How can a binder grip a surface where greasy side chains on β-strands lie beside charged residues and loops with exposed backbone? It must cover the nonpolar parts while compensating any polar group that it strips of water. Here the surface belongs to a DUF6292 domain-containing protein from Pseudonocardiaceae, and the binder is a 121-residue nanobody.

Target sequence: MLLSGPDRLTTESVHEDPLLLRRALAGYVRAVADAVGVSEEGTSCEVADTVTAYVALSRRSPRFPGRDLMLLWSSRQGWTLSVETAPAEQPLLVSRLGGDAVPEPALVGRFVTQVVSAPDGGAWTPQPVRPARDHRDLRSRLERCVRPVVKQF

Starting nanobody: QVQLVESGGGLVQAGGSLRLSCTASGYISSNSLMAWYRQAPGKERELVAAILGDGYTNYADSVKGRFTISRDNTKNTVSLQMDSLKPEDTAVYYCNASYVSRDDGDFYEFWGQGTQVTVSS

Backbone model:
Amino acid sequence: MLLSGPDRLTTESVHEDPLLLRRALAGYVRAVADAVGVSEEGTSCEVADTVTAYVALSRRSPRFPGRDLMLLWSSRQGWTLSVETAPAEQPLLVSRLGGDAVPEPALVGRFVTQVVSAPDGGAWTPQPVRPARDHRDLRSRLERCVRPVVKQF
Amino acid sequence: QVQLVESGGGLVQAGGSLRLSCTASGYISSNSLMAWYRQAPGKERELVAAILGDGYTNYADSVKGRFTISRDNTKNTVSLQMDSLKPEDTAVYYCNASYVSRDDGDFYEFWGQGTQVTVSS
């Protein structure tokens, strides 16, 4: 009985299966990795008390010569771009995407390109983030950003 | 918990100078971003200047060449030197610090209480 009305449909099923959320997140992060030109081996996801992801970027910025960049994601704050640092240090924050916490992967790709292509790393122009309302909304947003993959042999 | 405390606001004649200072109580990484925002009556809060952990600075067009942001990580202090002040610079100025936590990957942001700057003609 899944068609009784959009708002009421989700009331009794607000509780989401963590495995379904994890699969949705992994698929989304794979799509983002593709958009930024990195393989799945450079990514990780976690669904626990927090819902987070990491993408190791292969591209570098002329502002940070010789240094690796990374994307960090959380369901609360969306994507940020930082310089990788030693484990005992906080990341060196470069920029935050803002807007939808689950943006289309192509938008994340353009965000990275703007940072790595600009000699000064782009201007800091923080925007508020629009987070998901709950885990069911989060899963729905993640799934809308992923297209079915045709199996290759 | 980080608390940001501003000082240095006040009344000054047009063409004058002021130096705002903001000190963090508690730990703030040198890799964080620190910034000054301002809000004039009836207007939205706007970025004035930011200084990132690598020393990169970014200024609003309206203050370029007149204002200078700087930070002293040994004192956990960010400063805004304001020269050639104009009546249009009258506003409450707010200190801001933000960072991404390695522990959870989230973005965190802290605001000061604000300090009034009034530029008379």

All structures and binding outcomes here are computed predictions, not measurements. Numbering runs sequentially along each chain rather than by an antibody scheme. Each mutant carries a replacement in the nanobody and is compared with the parent sequence, the best design so far.

Q: Gly53 in CDR2 grazes target Leu92. What does p.Gly53Ser do to affinity for the target?

A: It lowers predicted affinity sharply. No reliable pose emerges, so the cause is uncertain, but the loop may need glycine's small size or backbone freedom.

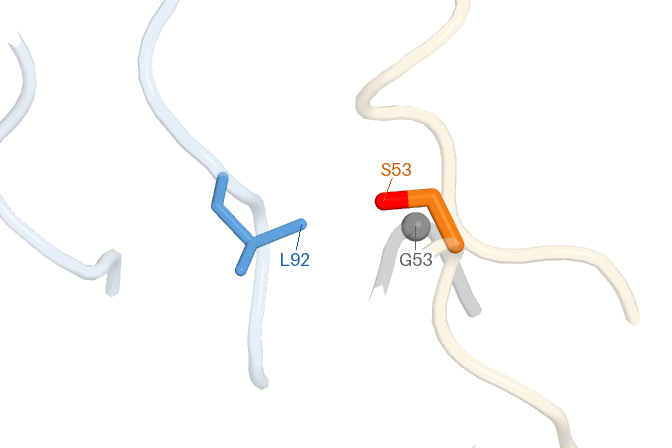
The p.Gly53Ser site near target Leu92, with the old residue in gray, the new in orange and the target's in blue. Here and below, any dashes link polar atoms that lie close in one sampled model; the text goes by what most predictions agree on, which may be fewer bonds.

Q: Leu33 in CDR1 rests against target Trp124. Does p.Leu33Asp weaken the interaction?

A: Yes, the modelled interaction is far weaker, with no dependable binding geometry. Burying a carboxylate in a nonpolar contact is probably costly.

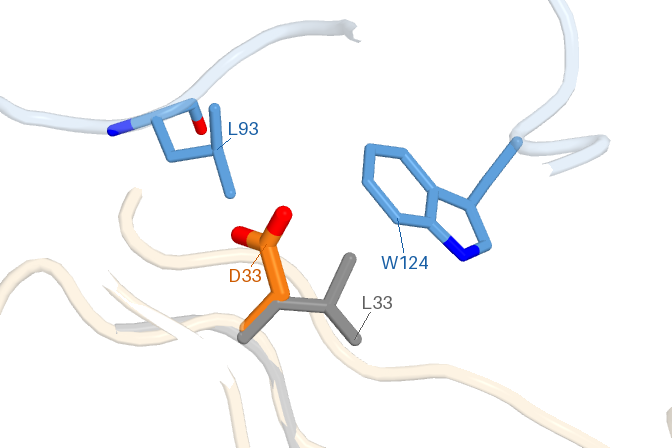
The p.Leu33Asp mutant laid onto the parent's pose, with target Leu93 and Trp124.

Q: Ser29 in CDR1 lies against target Gln90. Is p.Ser29Tyr a help, a hindrance or neither for binding?

A: Neither, really, in the prediction, so serine stays. Tyrosine keeps the contact and adds a hydrogen bond to Gln90, which may merely replace one with water.

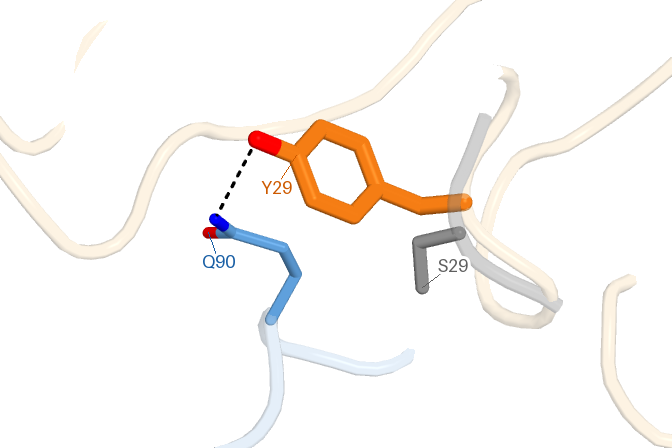
The p.Ser29Tyr replacement beside target Gln90.

Q: Val100 in CDR3 touches target Leu72 and Thr80. Can you tell me what p.Val100Met does to affinity?

A: It lowers the computed affinity. Methionine still meets target Leu72 but trades Thr80 for Pro91, suggesting that a long, flexible chain fits less well than compact valine.

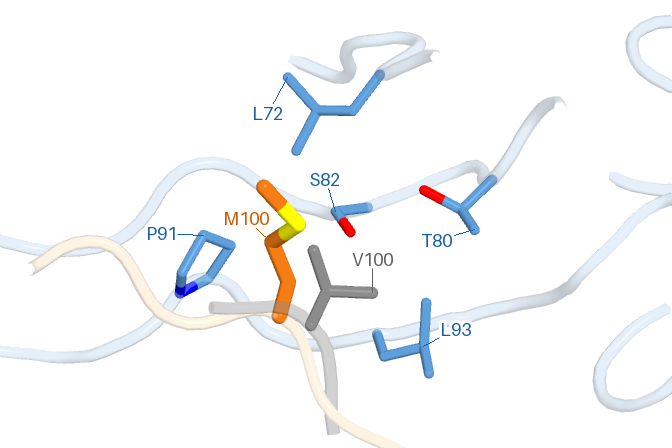
The p.Val100Met replacement among target Leu72, Thr80 and Pro91.

Q: Leu52 in CDR2 leans on target Val94. Does p.Leu52Ile weaken the interaction?

A: No, the predicted interaction tightens, and this mutant becomes the parent sequence. Isoleucine reaches target Phe64 and Leu92 as well as Val94, so branching nearer the backbone seems to suit this hydrophobic patch. Elsewhere, binder Ser32 gains a hydrogen bond to target Gln90 as binder Ser29 eases away from it, and binder Leu47 meets target Ala123 and Thr125.

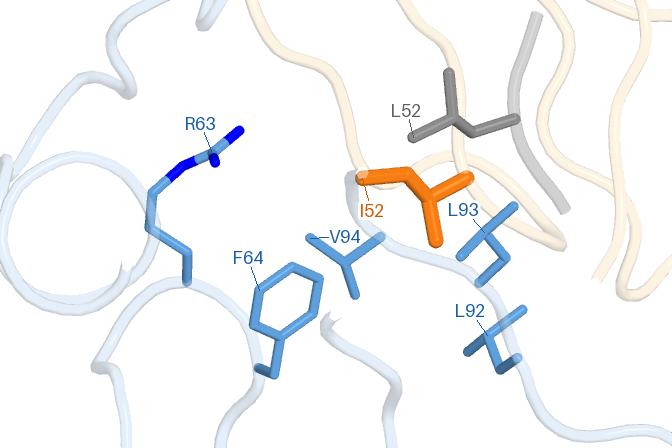
The p.Leu52Ile replacement with target Phe64, Leu92 and Val94.

Q: Leu33 in CDR1 now sits against target Leu93. What is your verdict on p.Leu33Arg: help, hindrance or neither?

A: A large hindrance to predicted binding. Arginine keeps that contact and hydrogen-bonds to the backbone of target Val94, but binder Asn31 loses its bonds to target Glu89 and Leu93. The long, charged chain probably unsettles its neighbours.

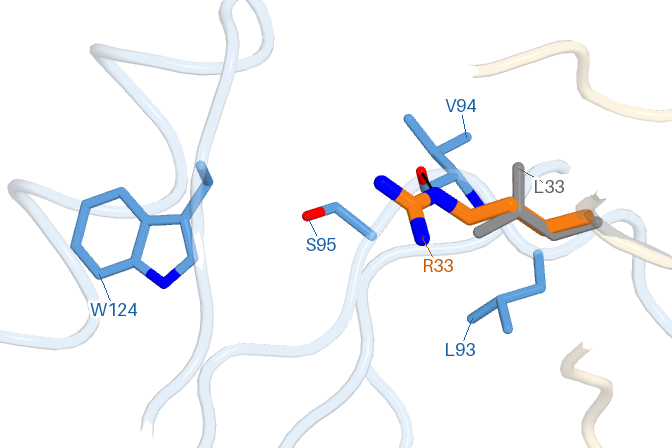
The p.Leu33Arg replacement near target Leu93 and Val94.

Q: Asn31 in CDR1 hydrogen-bonds to target Glu89 and the Gln90 backbone, touches Leu92, and pairs backbone to backbone with Leu93. What does p.Asn31Trp do to affinity?

A: Predicted affinity falls steeply, and the binder cannot be placed with confidence. A bulky indole is unlikely to reproduce the small amide's hydrogen bonds.

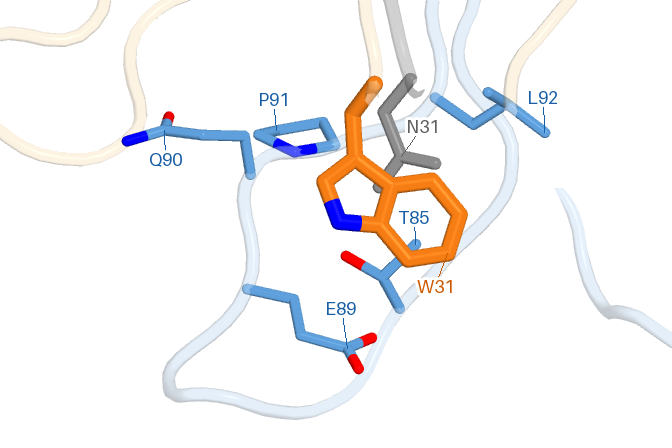
The p.Asn31Trp replacement with target Glu89, Gln90 and Leu92.

Q: Ser29 in CDR1 now only brushes target Gln90. Does p.Ser29Gln weaken the interaction?

A: Yes, greatly, according to the prediction, which yields no trustworthy pose. The contacts do not explain this, particularly as the larger tyrosine is tolerated in the starting design.

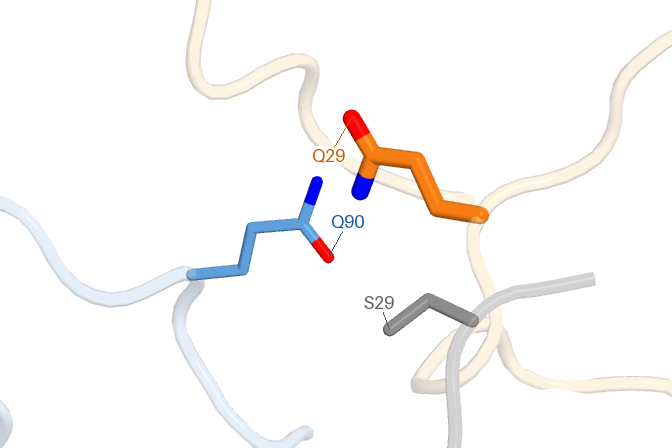
The p.Ser29Gln replacement beside target Gln90.

Q: At that same glancing contact with target Gln90, is p.Ser29Thr a help, a hindrance or neither?

A: Neither, as modelled, and the parent sequence stands. Threonine hydrogen-bonds to Gln90, but as with tyrosine, the bond seems to bring little net benefit.

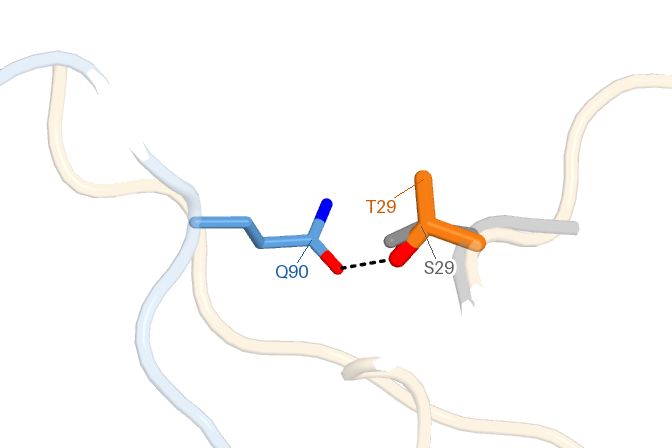
The p.Ser29Thr replacement beside target Gln90.

Q: Given the contact of binder Leu33 with target Leu93, what does p.Leu33Ile do to affinity?

A: It lowers expected affinity drastically, leaving no convincing pose. The two side chains match in size and are similarly greasy, so shape probably matters here. The swap that helps at position 52 does not transfer.

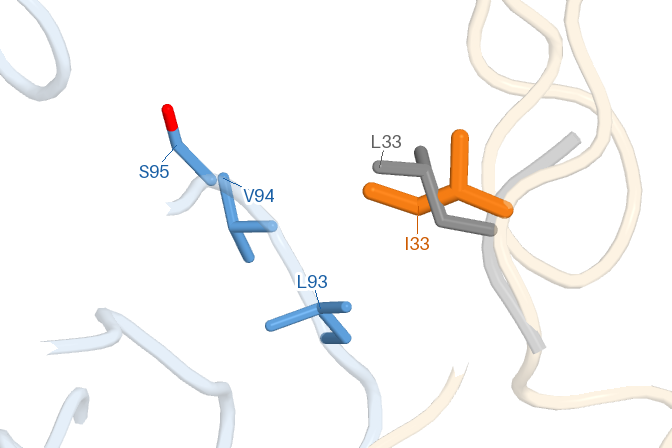
The p.Leu33Ile replacement near target Leu93, Val94 and Ser95.

Q: Ser98 in CDR3 scarcely reaches target Leu93. Does p.Ser98Phe weaken the interaction?

A: Yes, it weakens the modelled interaction. The ring contacts target Gln77, Thr80, Leu93 and Arg96, but the pose shifts. The binder's framework picks up target Pro126 and Pro128, while binder Asn31 loses its hydrogen bonds. The new packing apparently cannot repay that loss.

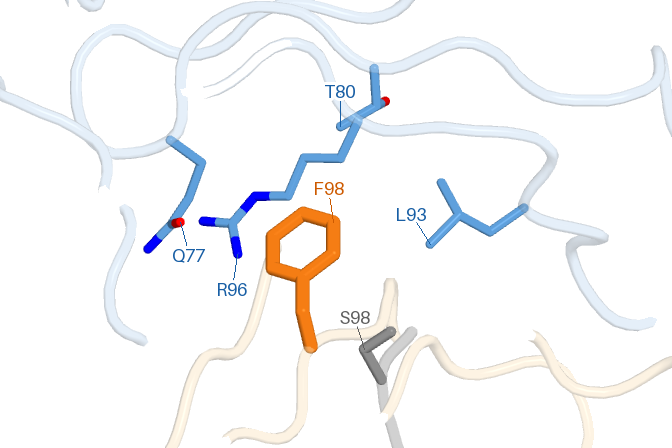
The p.Ser98Phe replacement among target Gln77, Thr80, Leu93 and Arg96.

Q: Tyr99 in CDR3 rests on target Gln90. Could you give your verdict on p.Tyr99Phe: help, hindrance or neither?

A: Neither, really, for predicted binding, and tyrosine stays. Phenylalanine makes the same contact, which suggests that the hydroxyl is dispensable.

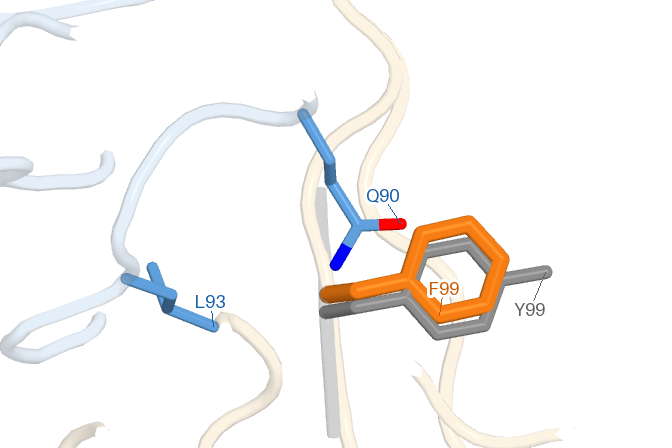
The p.Tyr99Phe replacement with target Gln90 and Leu93.

Q: Ile52 in CDR2 nestles among target Phe64, Leu92 and Val94. What does p.Ile52Tyr do to affinity?

A: It lowers predicted affinity. Tyrosine keeps Val94 and reaches target Arg63, but gives up Phe64 and Leu92. The ring is probably too large for the patch, and a new salt bridge from binder Asp54 to target Arg63 does not make up the difference.

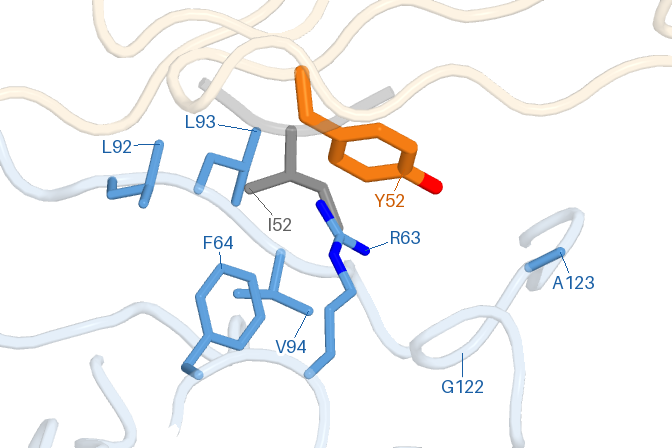
The p.Ile52Tyr replacement with target Arg63, Phe64, Leu92 and Val94.

Q: Binder Leu33 still lies on target Leu93. Does p.Leu33Phe weaken the interaction?

A: Yes, the computed interaction is much weaker. The ring touches target Leu93 and Val94, but binder Ile52 loses target Phe64, and binder Leu47 loses target Ala123 and Thr125. Extra bulk here may pry other contacts apart.

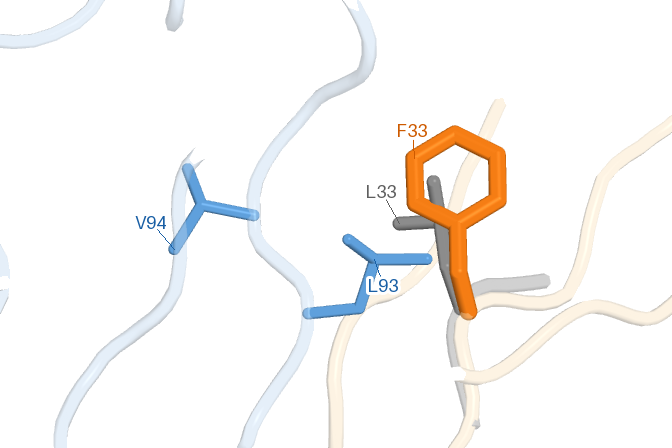
The p.Leu33Phe replacement near target Leu93 and Val94.

Q: Binder Asn31 makes its hydrogen bonds to target Glu89, Gln90 and Leu93. Is p.Asn31Met a help, a hindrance or neither?

A: A severe hindrance in the prediction. Methionine lies against target Gln90 and Leu92 without those bonds, and binder Ser32 also loses its bond to Gln90. As with tryptophan, the likely problem is the missing amide.

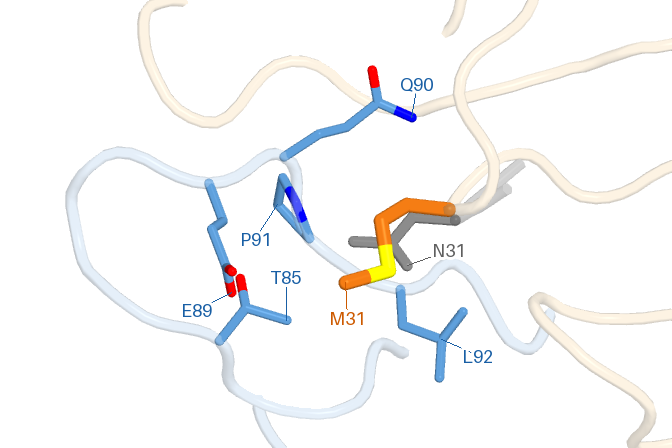
The p.Asn31Met replacement with target Glu89, Gln90 and Leu92.

Q: Binder Tyr99 contacts target Gln90. Can you tell me what p.Tyr99Ala does to affinity?

A: It leaves predicted affinity about the same and is not kept. Alanine only skims target Gln90 and Leu93. Elsewhere, a hydrogen bond from binder Glu44 to target Gln127 appears as one from binder Asp106 to target Ser74 disappears. The ring seems to contribute little overall.

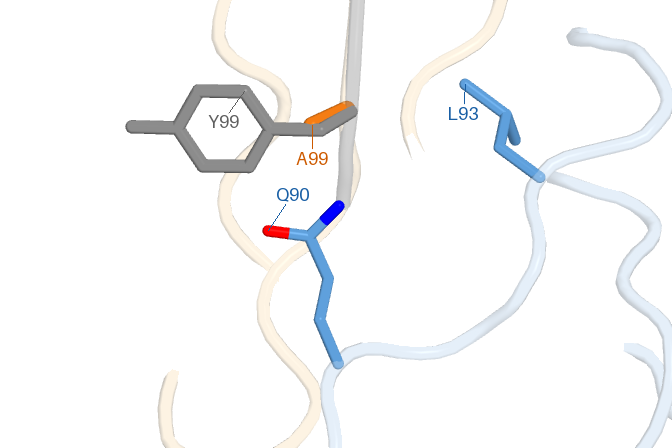
The p.Tyr99Ala replacement with target Gln90 and Leu93.

Q: Gly105 in CDR3 makes only faint contact with target Thr52 and Ser74. Does p.Gly105Phe weaken the interaction?

A: No, the modelled interaction tightens, and this mutant becomes the parent sequence. The ring covers target Thr52, Ala53 and Leu72, although binder Val100 lets go of Leu72. It probably buries strand surface that glycine leaves open, and it does so with the hydrogen bonds of binder Asn31 intact.

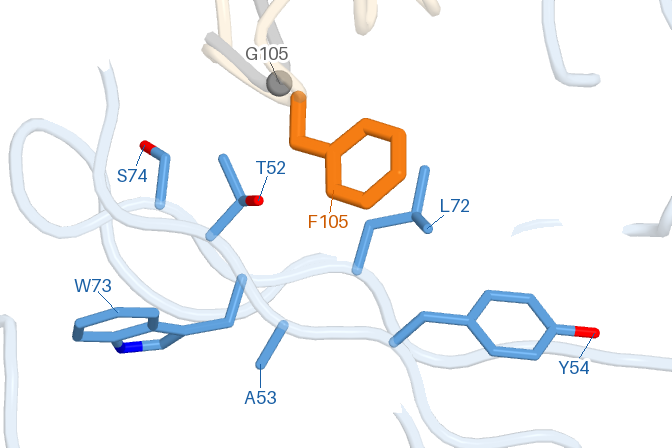
The p.Gly105Phe replacement with target Thr52, Ala53 and Leu72.

Q: Phe107 in CDR3 sits among target Gln77, Thr80, Leu93 and Arg96. Is p.Phe107Tyr a help, a hindrance or neither?

A: Neither, by the prediction, so phenylalanine stays. Tyrosine touches the same residues, suggesting that the ring does the work with or without a hydroxyl.

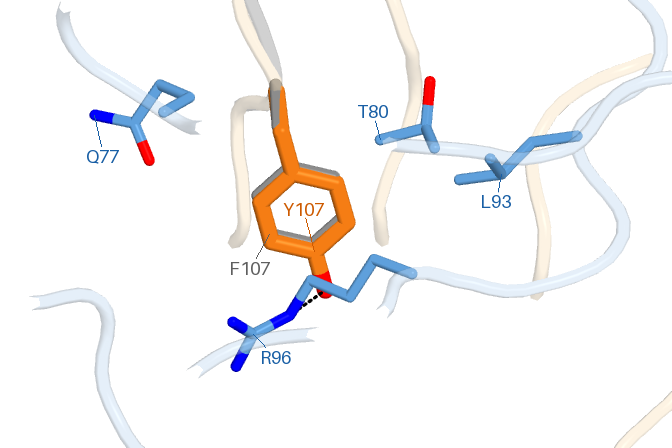
The p.Phe107Tyr replacement among target Gln77, Thr80, Leu93 and Arg96.

The best design overall is p.Leu52Ile/p.Gly105Phe. It is predicted to bind far better than the starting nanobody, and its interface is modelled with confidence.

Final sequence: QVQLVESGGGLVQAGGSLRLSCTASGYISSNSLMAWYRQAPGKERELVAAIIGDGYTNYADSVKGRFTISRDNTKNTVSLQMDSLKPEDTAVYYCNASYVSRDDFDFYEFWGQGTQVTVSS

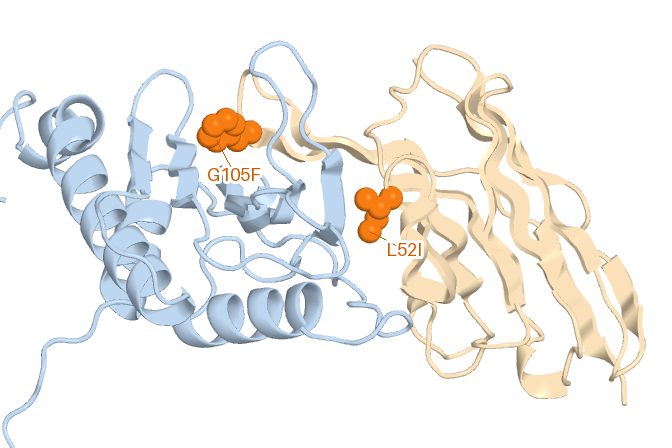
The whole final complex, with the target in pale blue, the binder in pale orange and the side chains of p.Leu52Ile/p.Gly105Phe as orange spheres.

For this target, the predictions favor well-fitted nonpolar side chains around an undisturbed set of hydrogen bonds. In the binder, that means isoleucine at 52 for target Phe64, Leu92 and Val94, and phenylalanine at 105 for target Thr52, Ala53 and Leu72. It also means keeping Asn31 bonded along target Glu89 to Leu93, leucine at 33, glycine at 53, and compact residues at 98 and 100.

CDR3 supplies much of the remaining modelled interface. An aromatic ring at 107 lies against target Leu93 and its neighbours, binder Arg102 hydrogen-bonds to the target's loop backbone between Thr85 and Glu89, and binder Asp106 and Glu109 form salt bridges with target Arg76 and Arg96, respectively. No mutant tests these charged residues, so their value is inferred from contacts alone.

Binder position 99 accepts phenylalanine or alanine, and 29 accepts tyrosine or threonine but not glutamine, all without predicted gain. The predictions argue against charge, bulk or altered branching at 33, a large ring at 52 or 98, and new contacts bought at the expense of the hydrogen bonds around Asn31.